Self-study: fitting a nanobody to a UPF0033 domain

The most distinctive residue of this binding site is a tryptophan, the only one in the target. It sits on a helix, and a second helix nearby offers methionine and valine side chains interrupted by a serine and a glutamine. The target is a bacterial UPF0033 domain-containing protein, and the binder is a nanobody, a single antibody domain that makes most of its contacts through three loops, CDR1 to CDR3. All structures here are computed models, and every effect on binding is a computed estimate that no experiment has tested.

Target sequence: MSDITPDLELDLRGLLCPMPMVKVSQNISSVPVGGVIRAIATDAGAMADIPAWAKSTGNELLQAEQVDSEYVFLVKRVK
Starting nanobody: QVQLQESGGGLVQAGGSLRLSCAASAAISSFDFIGWYRQAPGKERAAAAAAIFGGETFAADSVKGRFTISRDNAKNTVYLQMNSLKPEDTAVYYCAAVLDLGPNNLYWGQGTQVTVSS

The predicted pose of the binder on its target:
């Protein structure tokens, strides 16, 4: 994975679904078009919710990975 | 405080259809998110099935093409039309809603059982 510096980092640990997806959606407009949000969640449901949200809204999921008990997402604002 | 009430669950044979309803005590046009989560037997957590989010609809890949979410703002009700049901769709279905971006704005219904027999 290339090094990507996020424009915004979101700590979503401890939040239960749908809240991680909702928080990403809330914040995507606060980065510029082409900007990147890095989000960390602990609810495994985020691995389904956030990718589906990105596909549905036309934003780009650059990364979705599990590291131990955490789930890390890089999402690029497309529009 | 928002209350959500699900209805329409039941027992159905594979290939059949059901429509779930979620009646809200507040105007659903004001929700940032409203949708359906389901918890299958033996699973530790519910997973999203379909939702309305930012004015757009979303459906999990496992139900895409079979489930359709819709809303009737005049009745403050969200519907989940479930077609071509499979035994793996068996679950308790919960309505969930997020009113706005503030804290303590996540609301859940009590759930309605859907059982699909082979």
């Amino acid at each position: 994975m290339s090094d990507i510096t996020p424009d915004l980092e979101l700590d979503l640990r401890g939040l239960l679904c749908p809240m991680p997806m909702v928080k990403v959606s809330q914040n995507i407009s606060s980065v510029p078009v082409g900007g990147v949000i890095r989000a960390i969640a602990t609810d495994a449901g985020a691995m389904a919710d956030i990718p589906a949200w990105a596909k549905s809204t036309g934003n780009e999921l650059l990364q979705a990975e599990q590291v131990d008990s955490e789930y890390v997402f890089l999402v690029k604002r497309v529009k | 405080q928002v209350q959500l009430q699900e209805s329409g669950g039941g027992l159905v044979q594979a290939g059949g259809s059901l429509r779930l309803s979620c009646a809200a005590s507040a105007a659903i046009s004001s929700f940032d998110f409203i949708g359906w989560y389901r918890q299958a037997p033996g699973k530790e957590r519910a997973a999203a099935a379909a939702a309305i989010f930012g004015g757009e609809t979303f459906a999990a890949d496992s139900v895409k093409g079979r489930f359709t979410i819709s809303r009737d703002n005049a009745k403050n009700t969200v519907y989940l039309q479930m077609n071509s049901l499979k035994p793996e769709d068996t679950a308790v279905y919960y309505c969930a809603a997020v009113l706005d971006l503030g804290p303590n704005n996540l609301y859940w219904g009590q759930g309605t059982q859907v059982t699909v027999s082979s």

Residues in both chains are numbered sequentially as shown, not by an antibody scheme. The tryptophan is the target's W53. In the starting model, the binder's F53 in CDR2 packs against it and also meets the target's M21 and S25. F33 in CDR1 covers the target's P18, M21 and V22, while V98, L101 and L106 in CDR3 lie along M19, V22, Q26 and P18. From the framework, Y37 hydrogen-bonds to the target's D49, and R45 forms a salt bridge with its D43. For each candidate below, try an answer before reading on.

Does the F33I/L101F variant, with one mutation in CDR1 and one in CDR3, bind the target more tightly in the model than the current lead, the starting design?

No, it is predicted to bind less tightly, so the start remains the lead. F33 covers the target's P18, M21 and V22, and L101 rests on its Q26. The variant gives no interface model reliable enough to show what replaces those contacts. Isoleucine lacks the flat ring of phenylalanine, which may matter at position 33, but the two mutations cannot be separated.

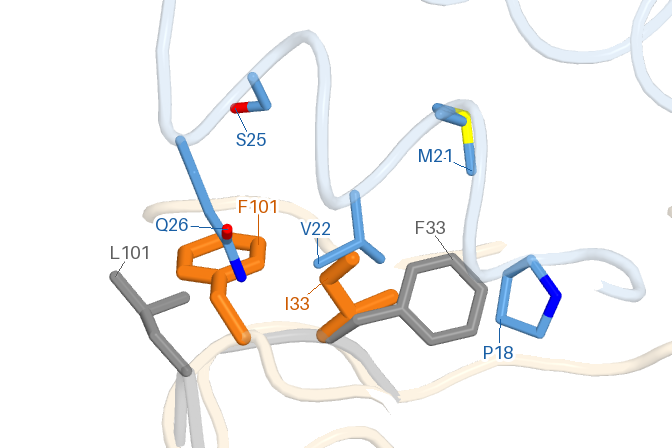
F33I and L101F near the target's P18, M21, V22, S25 and Q26, with the old side chains gray, the new ones orange and the target's residues blue. Throughout, dashed lines are the polar contacts of just the one model drawn; the text follows the consensus of the predictions, so the two can differ.

Would L101V/G102E, two neighboring mutations in CDR3, be a predicted gain or a loss for binding to the target?

A predicted gain, and both mutations are carried forward in a new lead. L101 touched only the target's Q26, whereas V101 reaches M19, V22, K23 and Q26. G102 had no lasting contact, and E102 now forms a salt bridge with the target's K23. Opposite charges attract, so the glutamate plausibly helps, though the pair was tested only together.

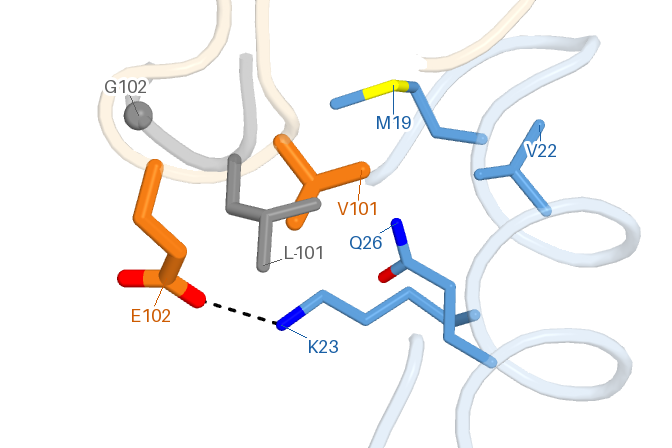
L101V and G102E beside the target's M19, V22, K23 and Q26.

Does I52F, a single mutation in CDR2, make the modelled binder–target association less stable?

Yes, the association is predicted to become less stable, and the lead stays as it was. I52 had no consistent target contact, while F52 meets the target's M21, V22, S25 and W53. But the binder's F53 gives up M21 and S25, and Y37 stops packing against D49. Two bulky neighbors may be competing for the same patch, so new contacts need not add up to a better interface.

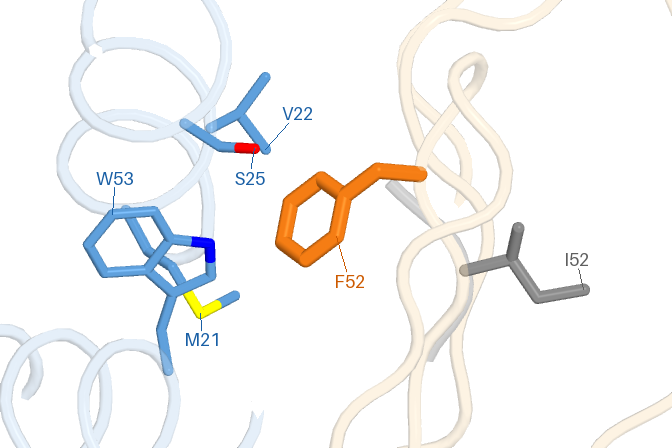
I52F beside the target's M21, V22, S25 and W53.

Does the G54N/T57I variant, changed at two places in CDR2, still hold onto the target as well as the current lead in the model?

No, it is predicted to hold on far less well, so neither mutation is kept. N54 gains a hydrogen bond to the target's S25 where G54 had no side chain to offer. I57, replacing a threonine without a lasting contact, only grazes S56. Meanwhile the binder's F58 leaves the target's A52 and D61 leaves K55. Isoleucine cannot replace threonine's polar group, but this candidate alone does not show which mutation does the harm.

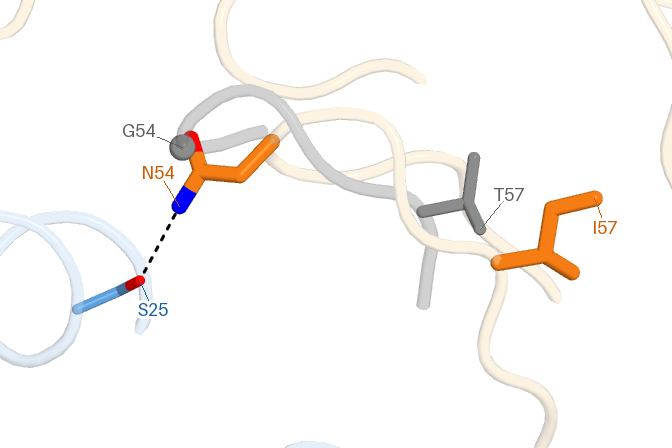
G54N and T57I, with the target's S25.

True or false: G54N on its own strengthens predicted binding to the target?

True; binding is predicted to improve, and N54 joins the lead. The asparagine hydrogen-bonds to both the side chain and the backbone of the target's S25 and packs against it, at the cost of F33's contact with M21. A polar side chain suits a serine, which probably explains the gain. The result also casts light on the previous candidate: with G54N favorable alone, T57I is the likely source of that loss.

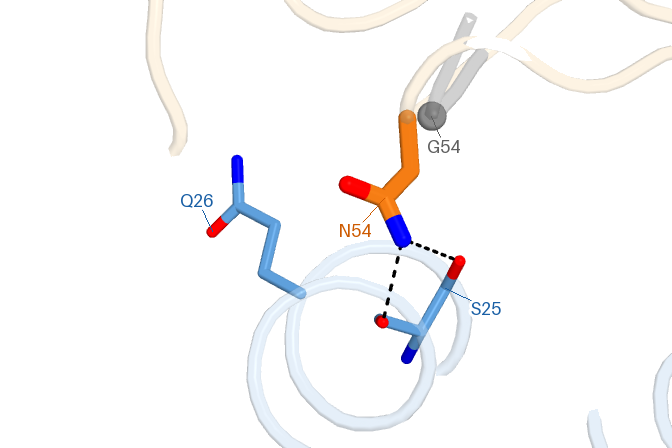
G54N beside the target's S25 and Q26.

Suppose someone swapped in F33L/F53W/L106Y, one mutation in each CDR. Would that be a predicted upgrade for binding?

No, a large predicted downgrade, and the lead is unchanged. L33 keeps the target's V22 but loses P18. W53 hydrogen-bonds to S25 and touches Q26, yet gives up the target's M21, V22 and W53. Y106 trades P18 for M19. Elsewhere, N54 loses its hydrogen bonds to S25, and R45 its salt bridge with D43. The larger tryptophan may displace N54 from the serine, but three mutations together leave the blame unassigned.

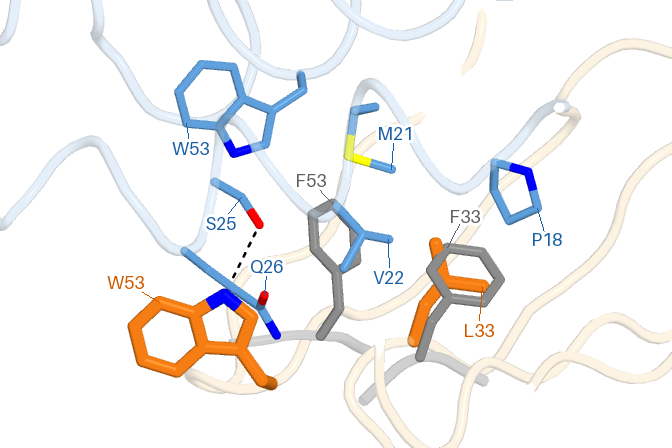
F33L and F53W around the target's P18, M21, V22, S25, Q26 and W53.

Does the I52F/F58L/L106G variant, with two mutations in CDR2 and one in CDR3, bind the target more tightly than the current lead, according to the model?

Yes, more tightly by prediction, and all three mutations enter the lead. The binder shifts its position on the target. F52 now packs against M21, S25 and W53; L58 keeps F58's contacts with A52, W53 and S56; and G106 gives up P18 for a light touch on M19. F52 was unfavorable when tried alone in an earlier lead, so its setting seems to matter. The smaller side chains at 58 and 106 may make room, though the trio cannot be divided.

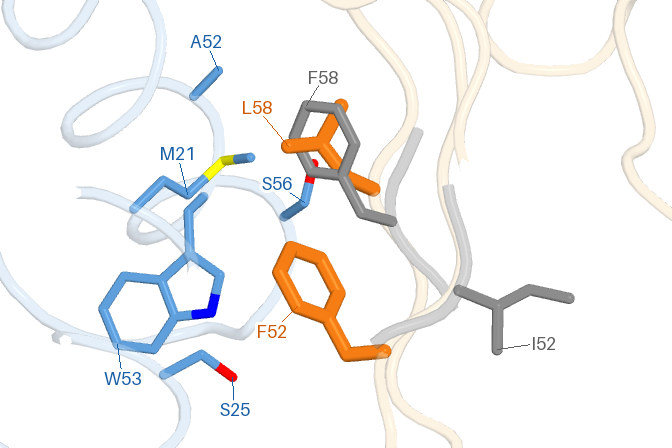
I52F and F58L among the target's M21, S25, A52, W53 and S56.

Would F53Q/L58R, two mutations in CDR2, be a gain or a loss for predicted binding to the target?

A large predicted loss, so F53 and L58 stay. In the lead, F53 rests on the target's Q26, and L58 packs against A52, W53 and S56. No dependable model shows where the new side chains go. Arginine is charged and much more polar than leucine, a doubtful match for the alanine and tryptophan beside position 58. That is an inference, and the glutamine may contribute as well.

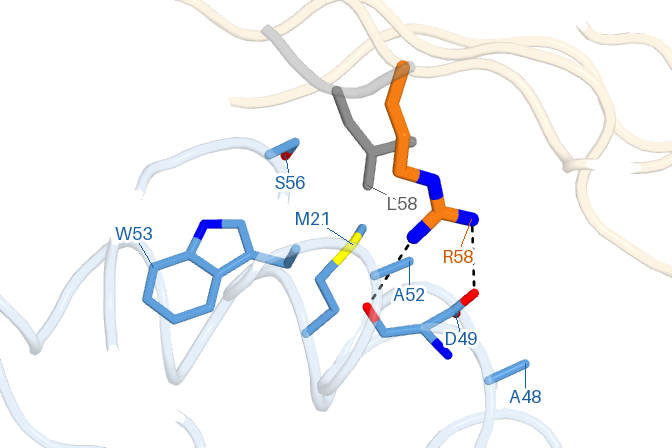
L58R near the target's M21, A48, D49, A52, W53 and S56.

Does N104W/G106F, a pair of mutations in CDR3, make the predicted binder–target association less stable?

Yes, much less stable by prediction, and the lead stands. N104 brushed the target's L15, L16 and M19, but W104 finds no lasting partner. F106 does pack against M19, which G106 only grazed, and V101 gains a backbone hydrogen bond to K23. Against that, N105 loses L16. Two large aromatic rings may simply be too bulky for this stretch of loop, though either could be the main problem.

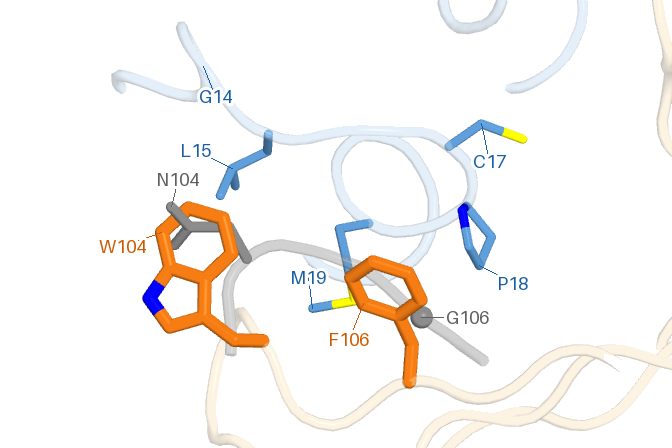
N104W and G106F near the target's G14, L15, C17, P18 and M19.

Does the F33N/N105V variant, changed in CDR1 and CDR3, still hold onto the target as well as before in the model?

No, its predicted hold is far weaker, and the lead is kept. F33 covered the target's P18, M21 and V22; N33 keeps only V22. V105 loses N105's contact with L16 and just skims M19. Y37 also drops its hydrogen bond to the target's D49, and the binder's E44 ends up near D43, a like charge. Asparagine is smaller and more polar than phenylalanine, a likely handicap against this greasy patch, but N105V may share the blame.

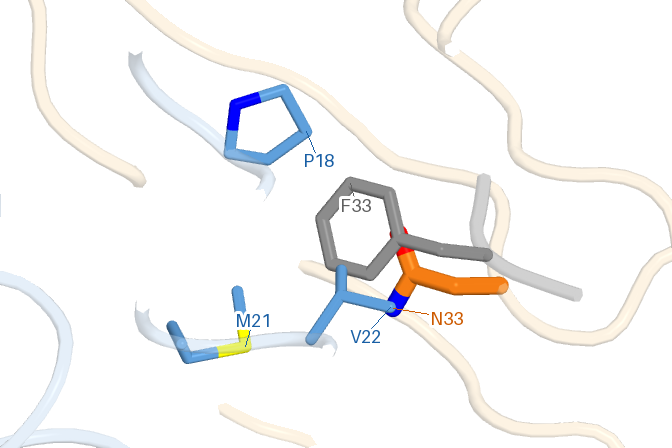
F33N beside the target's P18, M21 and V22.

True or false: F52Y, a single mutation in CDR2, strengthens predicted binding to the target?

False; binding is predicted to get much weaker, so F52 remains. Tyrosine is phenylalanine plus a hydroxyl group. Y52 still packs against the target's M21 and W53 but loses S25. The added polar group is probably unwelcome between the methionine and the tryptophan, and with only one mutation made, the predicted loss belongs to this position.

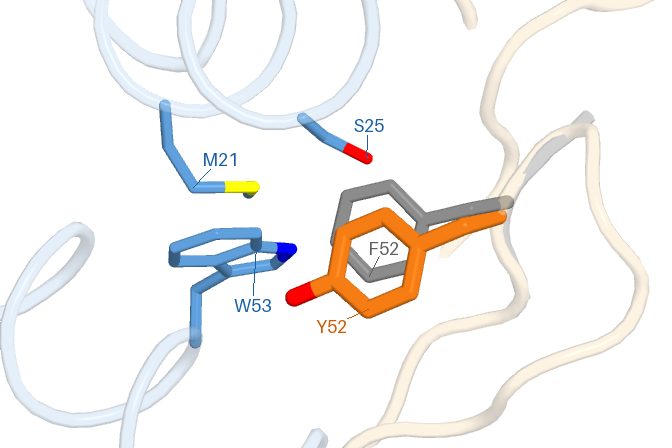
F52Y beside the target's M21, S25 and W53.

Suppose someone swapped in F52L. Would that be an upgrade for predicted binding?

No, a predicted downgrade, and phenylalanine stays in the lead. L52 is still greasy, but it makes only light contact with the target's M21, S25, W53 and T57. F53 gains S25 and L58 gains M21, without making up the difference. Leucine has no aromatic ring and is smaller, which likely leaves this spot less well filled.

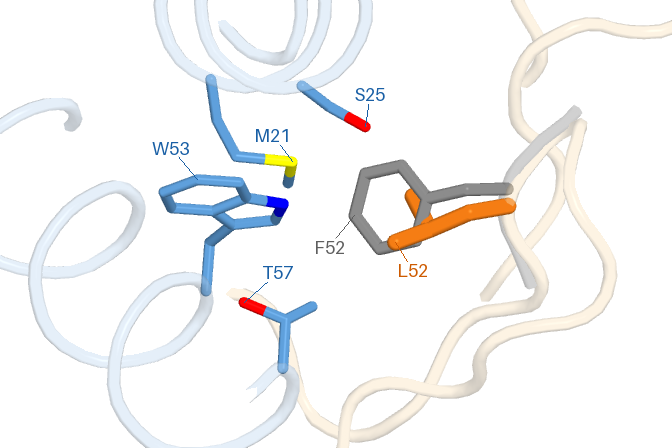
F52L with the target's M21, S25, W53 and T57.

Does the F52W/L58F/G106F variant, with two mutations in CDR2 and one in CDR3, bind the target more tightly than the current lead in the model?

No, far less tightly by prediction, and none of the three is adopted. The lead places F52 against the target's M21, S25 and W53, L58 against A52, W53 and S56, and G106 lightly on M19. The variant's interface cannot be modelled with confidence, so its contacts explain nothing. All three mutations add bulk, and overcrowding is a reasonable guess, but no single one can be singled out.

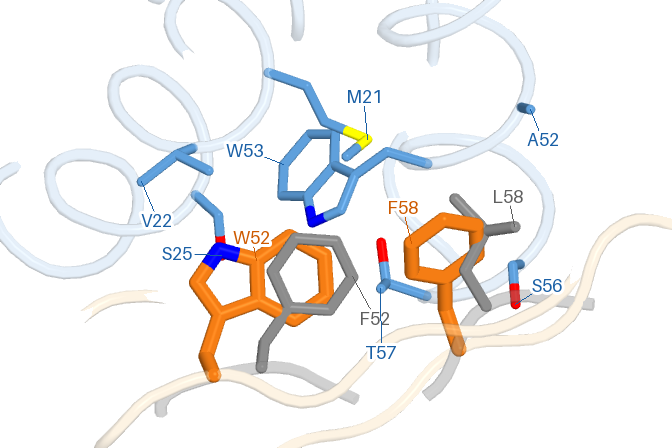
F52W and L58F around the target's M21, V22, S25, A52, W53, S56 and T57.

Would F53G/P103T, one mutation in CDR2 and one in CDR3, be a predicted gain or a loss for binding to the target?

A large predicted gain, and both mutations are carried into the lead. F53 had packed against the target's Q26 and P103 had skimmed M19; G53 and T103 make no lasting contact. The gains appear next door: F52 adds V22, while N54 and E56 hydrogen-bond to S25. Removing the bulky side chain at 53 may let its neighbors settle better. P103T could also contribute, as the two were not tested apart.

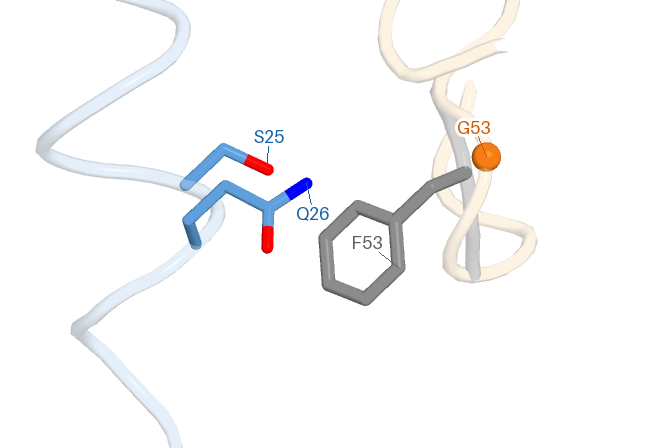
F53G near the target's S25 and Q26.

Does F52T, a single mutation in CDR2, make the modelled binder–target association less stable?

Yes, much less stable by prediction, so F52 is retained. It packs against the target's M21, V22, S25 and W53, whereas T52 only grazes S25. L58 picks up M21, but that does not compensate. Threonine is small and partly polar, and probably leaves the methionine, valine and tryptophan poorly covered.

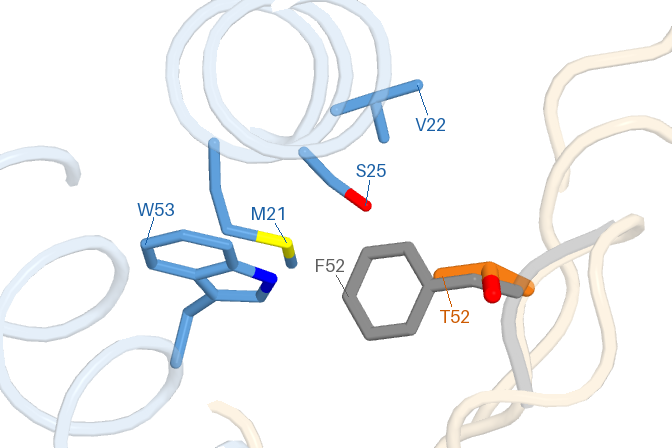
F52T beside the target's M21, V22, S25 and W53.

Does the F33I/V98I variant, changed in CDR1 and CDR3, still hold onto the target as well as before, by prediction?

No, it is predicted to hold on far less well, and the lead does not change. F33 covers the target's P18, M21 and V22, and V98 shares P18 and V22 while also meeting M19. The model of the variant is too uncertain to show what becomes of them. Losing the aromatic ring at 33 is a plausible reason, but V98I, which adds a little bulk, cannot be cleared.

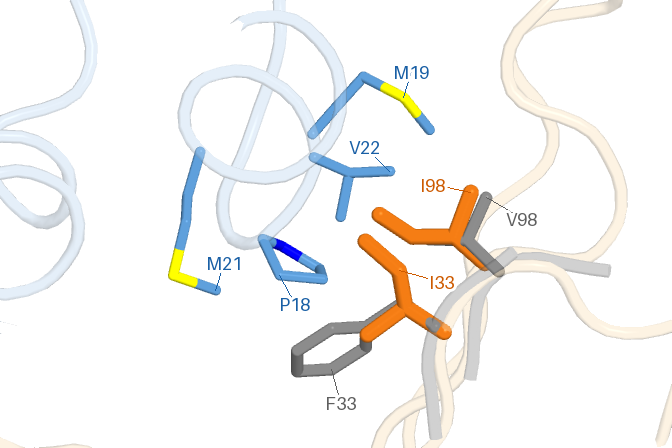
F33I and V98I near the target's P18, M19, M21 and V22.

True or false: F33Y/F52Y/L58I, one mutation in CDR1 and two in CDR2, strengthens predicted binding to the target?

False; binding is predicted to get much weaker, and the lead is kept. Y33 retains all of F33's contacts. Y52 hydrogen-bonds to the target's S25 but abandons M21, V22 and W53, and I58 makes only light contact where L58 packed firmly. N54 also loses its bond to S25. Tyrosine at 52 was unfavorable alone in an earlier lead, so its extra polarity is a likely contributor here, though not an isolated one.

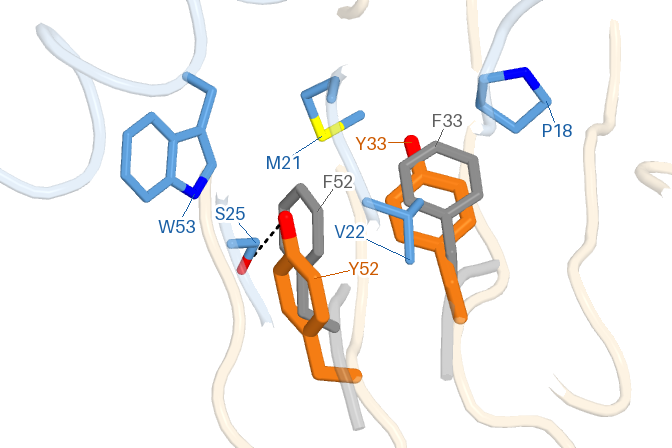
F33Y and F52Y around the target's P18, M21, V22, S25 and W53.

The overall best is therefore the variant that brought in F53G/P103T, on top of L101V/G102E, G54N and I52F/F58L/L106G. It is predicted to bind far better than the starting design.

Best design: QVQLQESGGGLVQAGGSLRLSCAASAAISSFDFIGWYRQAPGKERAAAAAAFGNGETLAADSVKGRFTISRDNAKNTVYLQMNSLKPEDTAVYYCAAVLDVETNNGYWGQGTQVTVSS

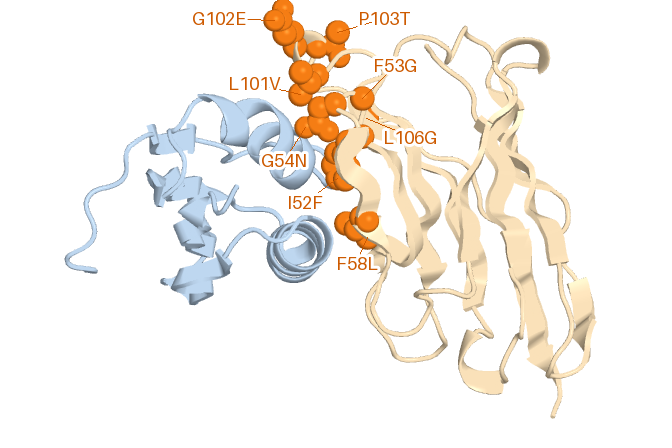
The whole final complex, with the target pale blue, the binder pale orange, and the side chains that differ from the start shown as orange spheres.

What does this target want from a binder? The predictions favor a greasy core with polar contacts around it. At position 52, they favor phenylalanine against the target's M21, V22, S25 and W53: once it was in the lead, tyrosine, leucine and threonine each lost as single mutations. Its surroundings matter too, since I52F failed alone before succeeding with F58L and L106G. Phenylalanine at 33, over P18, M21 and V22, also looks valuable; every replacement lost, though always alongside other mutations. Leucine at 58 suits A52, W53 and S56, while arginine, phenylalanine and isoleucine there appeared only in losing combinations.

Around that core, asparagine at 54 is the best-supported polar choice, having gained alone by bonding to the target's S25. In the final model E56 also bonds to S25 and W53, D61 pairs with the positively charged K55, and Y37 bonds to D49. In CDR3, V98 and V101 supply modest greasy contacts along the same helix as S25, and N104 bonds to K23. E102 entered with a salt bridge to K23, but that bridge is not among the final model's main contacts, so its lasting value is unclear.

The predictions advise against polar or undersized side chains at 52, and against isoleucine at 57. More tentatively, they caution against bulk at 53, 104 and 106, where the evidence comes from combined mutations. The broader lesson is that a side chain which gains contacts can still cost more than it brings, and one that gives them up, as at 53, may leave its neighbors better placed.